# Shaping a minibinder against an Rrf2 family regulator

The starting design is a 79-residue minibinder that lays its second and third helices against a mostly helical surface of its target, an Rrf2 family transcriptional regulator from Candidatus Sungbacteria.

Starting design: SPPEEFYEFYQYAESLDFESLVKLWQRIKQYIATTKDEEQRRIAEERREFVDEVLLIMVRRRRREGELGEEEEEEEEEQ

Target: MRHSKESKGMRRKIDYAIILVDRLKRAKELFVDVSVVAHESLLPYAFLEKVAQELKRKGLLESKRGAGGGYRLAKTHRKVSTGEIINLFYRPYEVCPLLRNKKGR

A model of the two together, with the target as the first chain:
Amino acid sequence: MRHSKESKGMRRKIDYAIILVDRLKRAKELFVDVSVVAHESLLPYAFLEKVAQELKRKGLLESKRGAGGGYRLAKTHRKVSTGEIINLFYRPYEVCPLLRNKKGR
Amino acid sequence: SPPEEFYEFYQYAESLDFESLVKLWQRIKQYIATTKDEEQRRIAEERREFVDEVLLIMVRRRRREGELGEEEEEEEEEQ
């Protein structure tokens, strides 16, 4: 039950991330206000803003305040693939038991 | 590669649910990063690109269904 709800929330976040990034790809170097994306895509502004902030924390987006501001793809990620976006929200499934470098066991 | 082996991967990838397909993507990416065989890396890159396309299709399909405004997926639990 709990993993099901968490999985659903993760999927919605991923879906919004892909929609947002697709829109930002079309804007190239321009910053786009999240309100514009929310209006165009009929998505909840508050949730889309949270997704944008998370993608910024992960290094995929950068932001600018003020008139003409918003979000854009970081220069190094303008060709980010769908799988790469999704992978930002998933931990690698391969789990190393306590990382076997000097500290792992 | 035999044509049969080629079709088997594509059919397999299209048969997976979203979570399984993400795991497949991750495994292919790991293999690309670690293999020393250039030909195998090239094949794996083509497979990764296909998986990227299937993932995008799945997301677009879910978005269309989600435009009905439902946050909970209780209807999908029906049956």

All structures and binding changes here are computed predictions, unconfirmed by measurement. Mutations always refer to the binder and are made on the working design, the best so far.

## 1. W25H and E73D

Problem: W25 rests against target G83, E84 and N87; E73 has no steady partner. How do W25H and E73D change predicted affinity?

Solution: They lower it sharply, leaving no reliable pose. Losing the broad tryptophan ring is the likelier cause, though neither mutation is isolated.

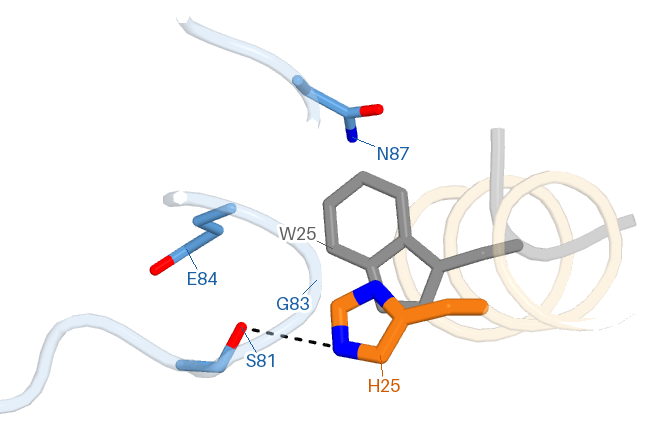
W25H, old side chain gray and new orange, with target G83, E84 and N87 in blue. Here and below, any dashes link polar atoms that lie close in one sampled model; the text goes by what most predictions agree on, which may be fewer bonds.

## 2. W25N

Problem: Gain, loss or no change from W25N, which replaces that same ring alone?

Solution: A large predicted loss, with no dependable placement. A small amide probably cannot cover the surface tryptophan does.

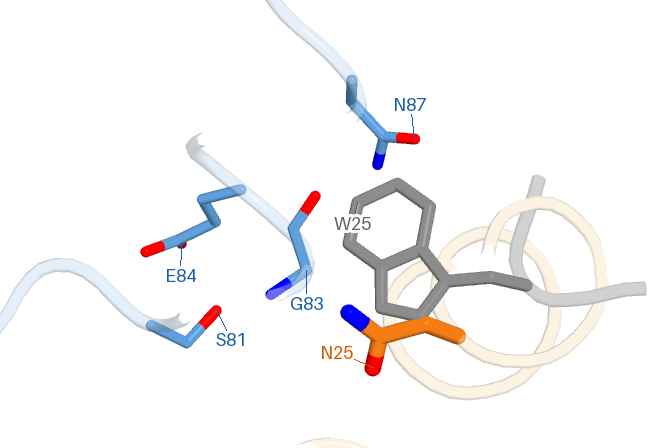
W25N beside target G83, E84 and N87.

## 3. L55R

Problem: L55, on helix 3, touches target I86. How does L55R alter the interaction?

Solution: The modelled interaction is greatly diminished and the pose becomes uncertain. A charge presumably suits this hydrophobic contact poorly.

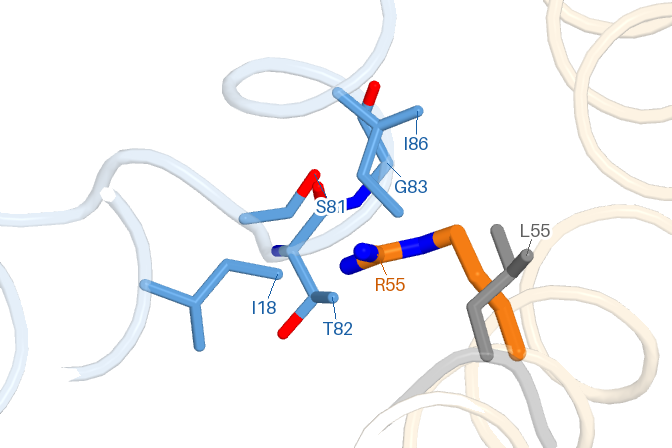
L55R laid onto the earlier pose, near target I18, T82 and I86.

## 4. F18V, Q30N and L56I

Problem: F18 nestles among target R11, I14, I86 and Y90. Q30 has no lasting contact, and L56 grazes target I18 and T82. Are F18V, Q30N and L56I likely to reinforce binding?

Solution: No, predicted binding is badly undermined, with no convincing pose. Valine may underfill the phenylalanine site, but the other mutations could contribute.

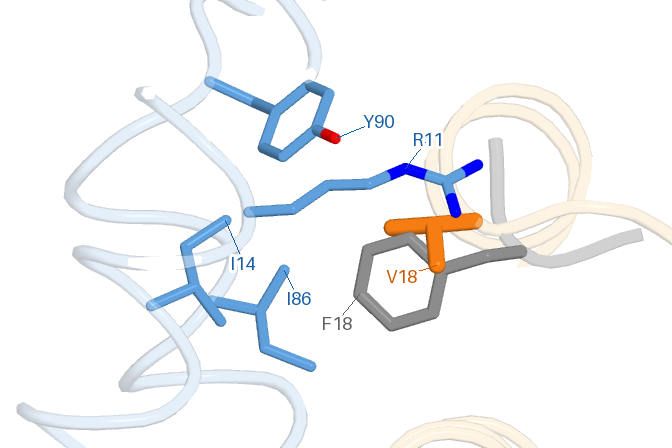
F18V laid onto the earlier pose, among target R11, I14, I86 and Y90.

## 5. F18I

Problem: How would you characterise the impact of F18I alone on the bound state?

Solution: The computed bound state is strongly destabilised and poorly defined. Hydrophobicity seems insufficient without the ring's size and shape.

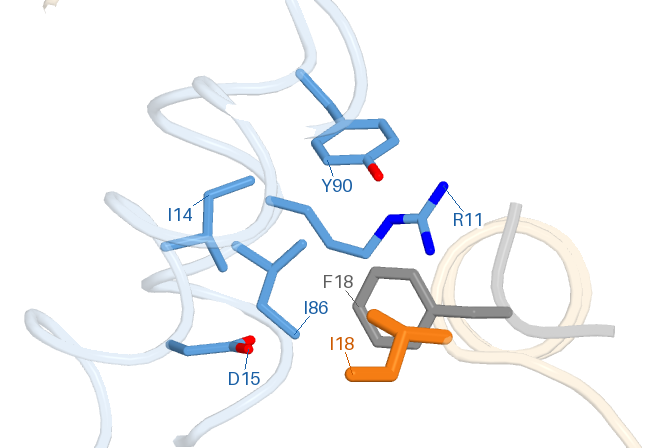
F18I among target R11, I14, I86 and Y90.

## 6. E19I

Problem: E19 leans on target Y90 and hydrogen-bonds to it. How does E19I change predicted affinity?

Solution: It leaves it about unchanged, and is not kept. In a shifted pose, isoleucine meets target E6 and Y90, and binder E74 forms a salt bridge with target R12, perhaps offsetting the lost hydrogen bond.

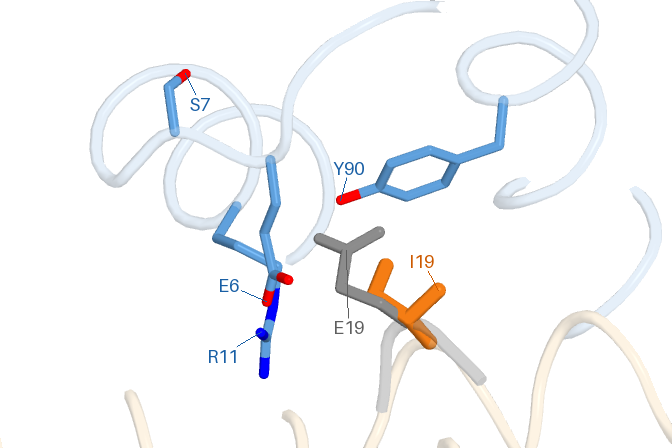
E19I near target E6 and Y90.

## 7. L56V

Problem: L56 brushes target I18 and T82. Gain, loss or no change from L56V?

Solution: A large predicted loss, without a settled pose. Such light contacts do not explain it; beta-branched valine may support helix 3 less well.

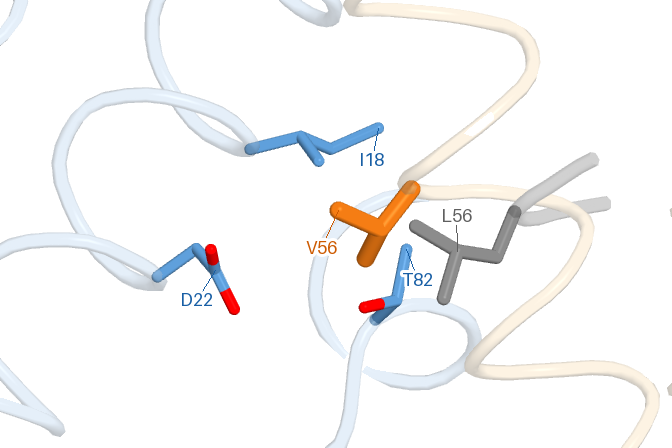
L56V near target I18, D22 and T82.

## 8. F18D, E19R and R62D

Problem: F18 and E19 both touch target Y90, while R62 lies against target R11 and pairs with target D15. How do F18D, E19R and R62D alter the interaction?

Solution: It is greatly diminished in the prediction, and no clear complex emerges. Charge in the phenylalanine site and an acid facing target D15 are both plausible causes.

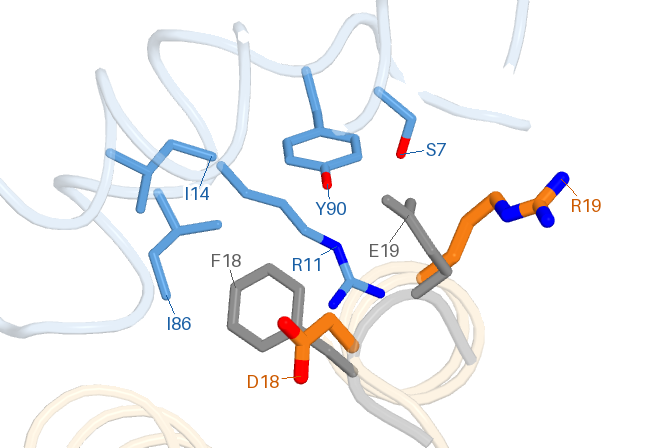
F18D and E19R laid onto the earlier pose, near target R11, I14, I86 and Y90.

## 9. E19K and E71R

Problem: E19 bonds to target Y90; E71, on helix 4, has no regular partner. Are E19K and E71R likely to reinforce binding?

Solution: No, they are predicted to undermine it. Lysine scarcely reaches target Y90, and the binder shifts, its F18 leaving target R11. These losses may outweigh new contacts from binder R60 and R63 to target D22 and L43, respectively.

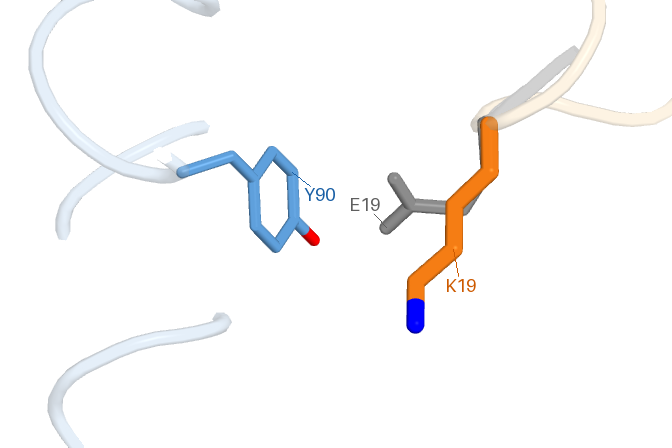
E19K beside target Y90, with the old binder laid onto the new pose.

## 10. F18R, D52F and E73I

Problem: F18 occupies its largely hydrophobic site, D52 hydrogen-bonds to target S81 and the G83 backbone, and E73 lacks a partner. What do F18R, D52F and E73I do to the bound state?

Solution: The modelled complex is severely destabilised, its placement unclear. Burying a charge or losing those hydrogen bonds could be responsible.

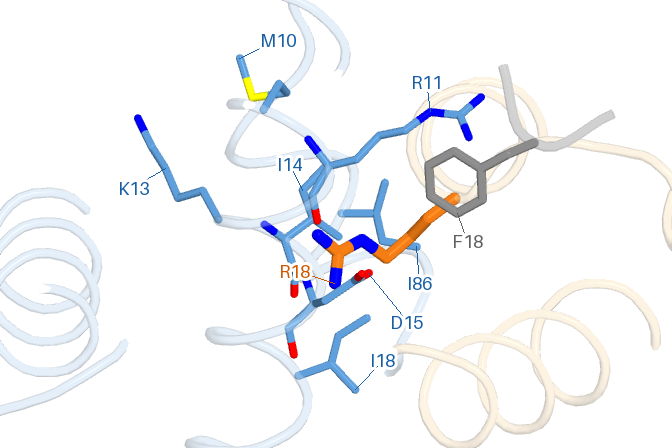
F18R laid onto the earlier pose, near target R11, I14 and I86.

## 11. K29D

Problem: K29, on helix 2, forms a salt bridge with target E84. How does K29D change predicted affinity?

Solution: It raises it, and this variant becomes the working design. Aspartate finds no steady partner. The binder shifts, its R63 settling against target S41 and its F18 leaving target Y90. The contacts do not readily explain the gain.

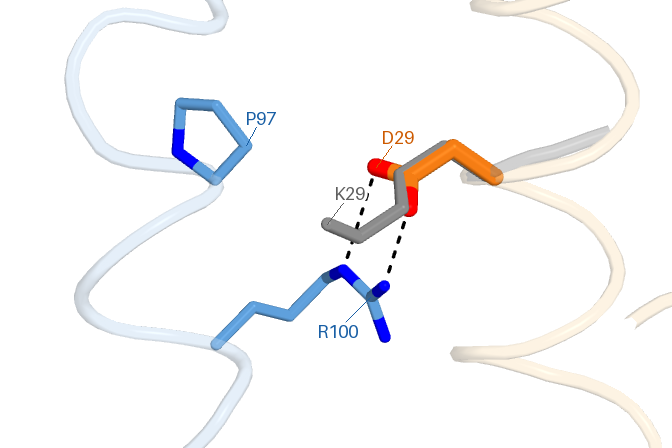
K29D with target P97 and R100, the old binder laid onto the new pose.

## 12. F18L and Q26K

Problem: F18 now touches target R11, I14 and I86; Q26 hydrogen-bonds to target N87. Gain, loss or no change from F18L and Q26K?

Solution: A large predicted loss, with no trustworthy pose. The missing ring is again a suspect, though lysine may contribute.

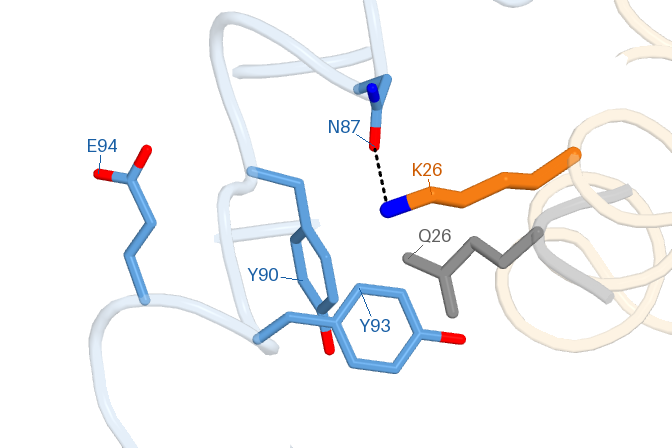
Q26K near target N87 and Y90.

## 13. S20D, R60E and E75D

Problem: S20 has no lasting contact, R60 pairs with target D22 near target R26, and E75 grazes target K8. How do S20D, R60E and E75D alter the interaction?

Solution: The modelled interaction is enhanced, and all three are kept. Neither aspartate holds a contact, and E60 faces like-charged target D22. Binder L56 now meets that residue, and binder L68 makes a backbone hydrogen bond to target Y16. These additions, with less repulsion from target R26, may outweigh the lost salt bridge.

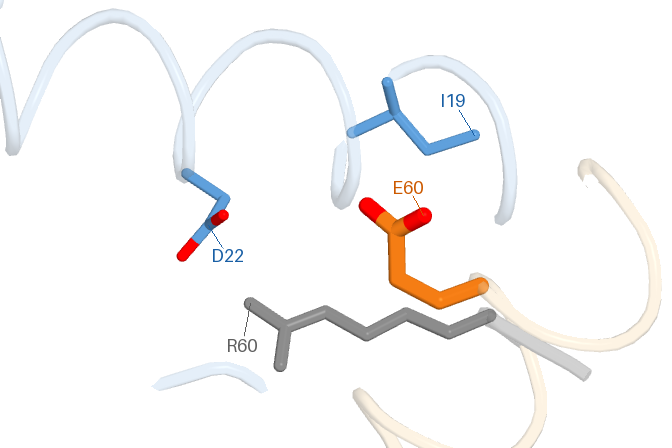
R60E near target I19 and D22.

## 14. V22A and R64A

Problem: V22 lies against target I86 and Y90; R64 has no regular partner. Are V22A and R64A likely to reinforce binding?

Solution: Yes, predicted binding is reinforced, and both join the working design. A22 retains only target I86, while A64 stays unengaged. No new contact explains this; alanine's preference for helices may help.

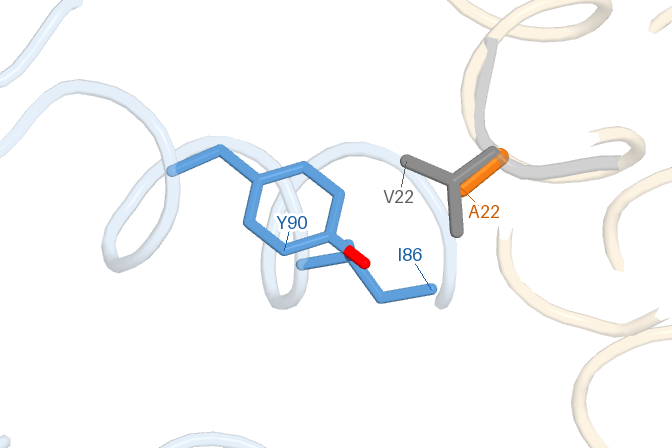
V22A beside target I86 and Y90.

## 15. D52V

Problem: D52, on helix 3, hydrogen-bonds to the backbone of target G83. What is the impact of D52V on the bound state?

Solution: The computed complex is strongly destabilised, with no definite pose, probably because valine's side chain cannot accept that bond.

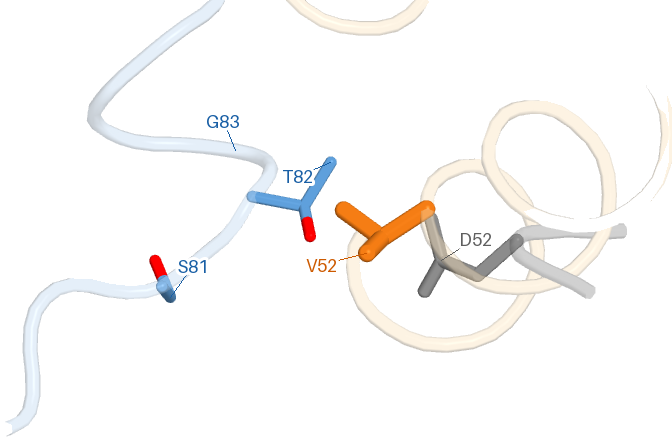
D52V near target S81, T82 and G83.

## 16. R63F, E71R and D75N

Problem: R63 lies along target I19, S41 and L43, bonding to the S41 backbone. E71 skims target R12, and D75 lacks a partner. How do R63F, E71R and D75N change predicted affinity?

Solution: They lower it. In a shifted pose, phenylalanine keeps the packing but loses the hydrogen bond, and R71 approaches positive target R12. Either could be costly.

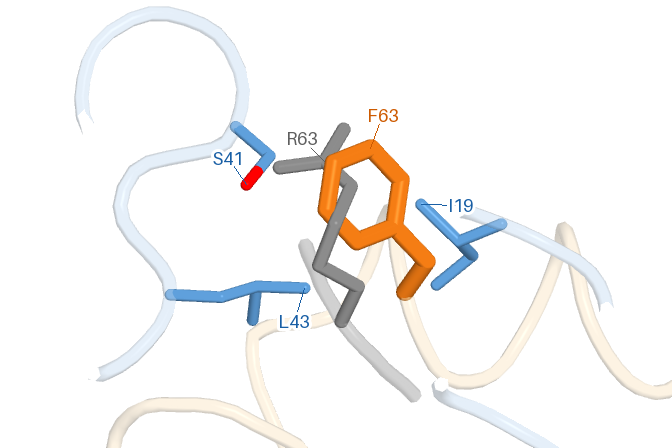
R63F against target I19, S41 and L43.

## 17. A22R and W25N

Problem: A22 touches target I86, and W25 covers target G83 and E84. Gain, loss or no change from A22R and W25N?

Solution: A large predicted loss, leaving the pose unresolved. W25N was damaging alone earlier, so arginine's share is unknown.

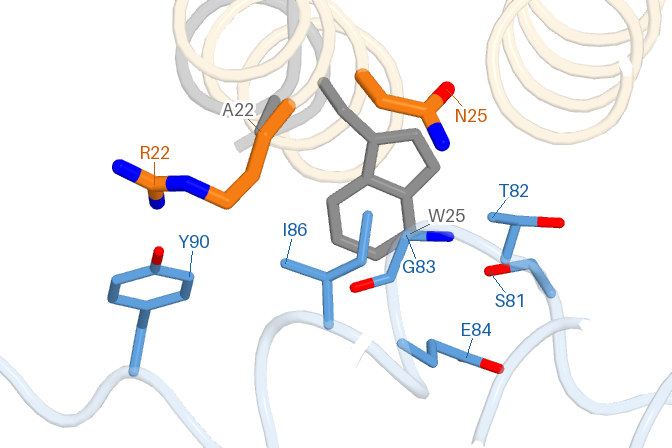
W25N and A22R near target G83, E84 and I86.

## 18. V59D, R63H and E70D

Problem: V59 sits on target D15, I18 and I19, R63 bonds to target S41, and E70 brushes target R12. How do V59D, R63H and E70D alter the interaction?

Solution: The modelled interaction is greatly diminished. Histidine hydrogen-bonds to target D15, but binder D59 crowds that acid and binder R62 loses its salt bridge to it. Repulsion may drive the accompanying shift.

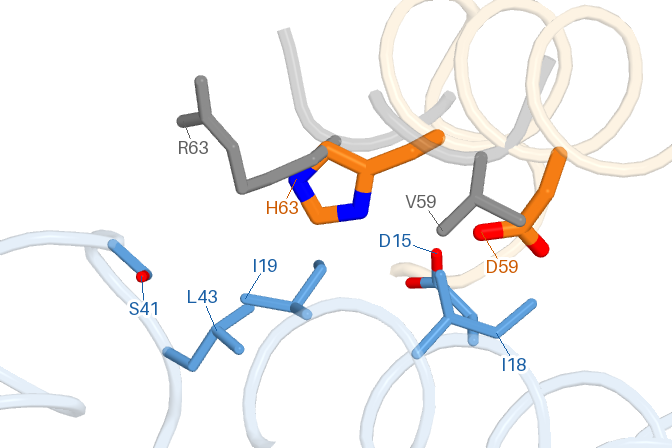
R63H and V59D near target D15, I18 and I19.

## 19. V59F and E70Q

Problem: With V59 and E70 making those same contacts, are V59F and E70Q likely to reinforce binding?

Solution: No, predicted binding is badly undermined. Phenylalanine keeps valine's partners, but its bulk may displace the binder: helix 2 trades contacts, L56 leaves target D22, and R63 loses its bond to target S41.

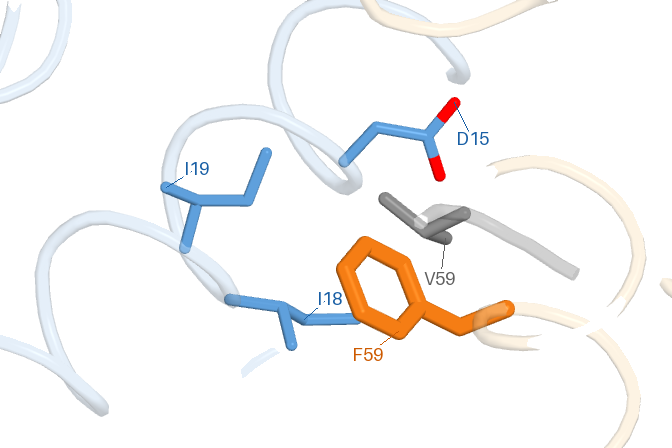
V59F against target D15, I18 and I19.

## What this target wants

The best design is variant 14, carrying S20D, V22A, K29D, R60E, R64A and E75D. It is predicted to bind far better than the start, with a confidently modelled interface.

Final design: SPPEEFYEFYQYAESLDFEDLAKLWQRIDQYIATTKDEEQRRIAEERREFVDEVLLIMVERRRAEGELGEEEEEDEEEQ

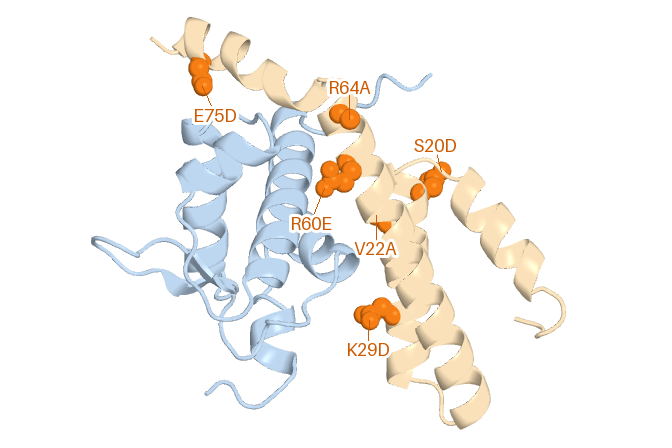
The final complex, target pale blue and binder pale orange, with changed side chains as orange spheres.

On binder helix 2, the predictions favor aromatic rings: F18 against target R11, I14 and I86, and W25 over target G83 and E84. On helix 3, they favor hydrogen bonds to the target backbone from D52 and R63, leucines at 55 and 56, compact hydrophobic V59, and R62 paired with target D15, although positions 59, 62 and 63 change only alongside others.

Around that core, they favor aspartate over lysine at binder position 29 and, as groups, acids at 20, 60 and 75 and alanines at 22 and 64. They argue against replacing either ring, putting charge in hydrophobic contacts, enlarging V59 or giving up the backbone hydrogen bonds.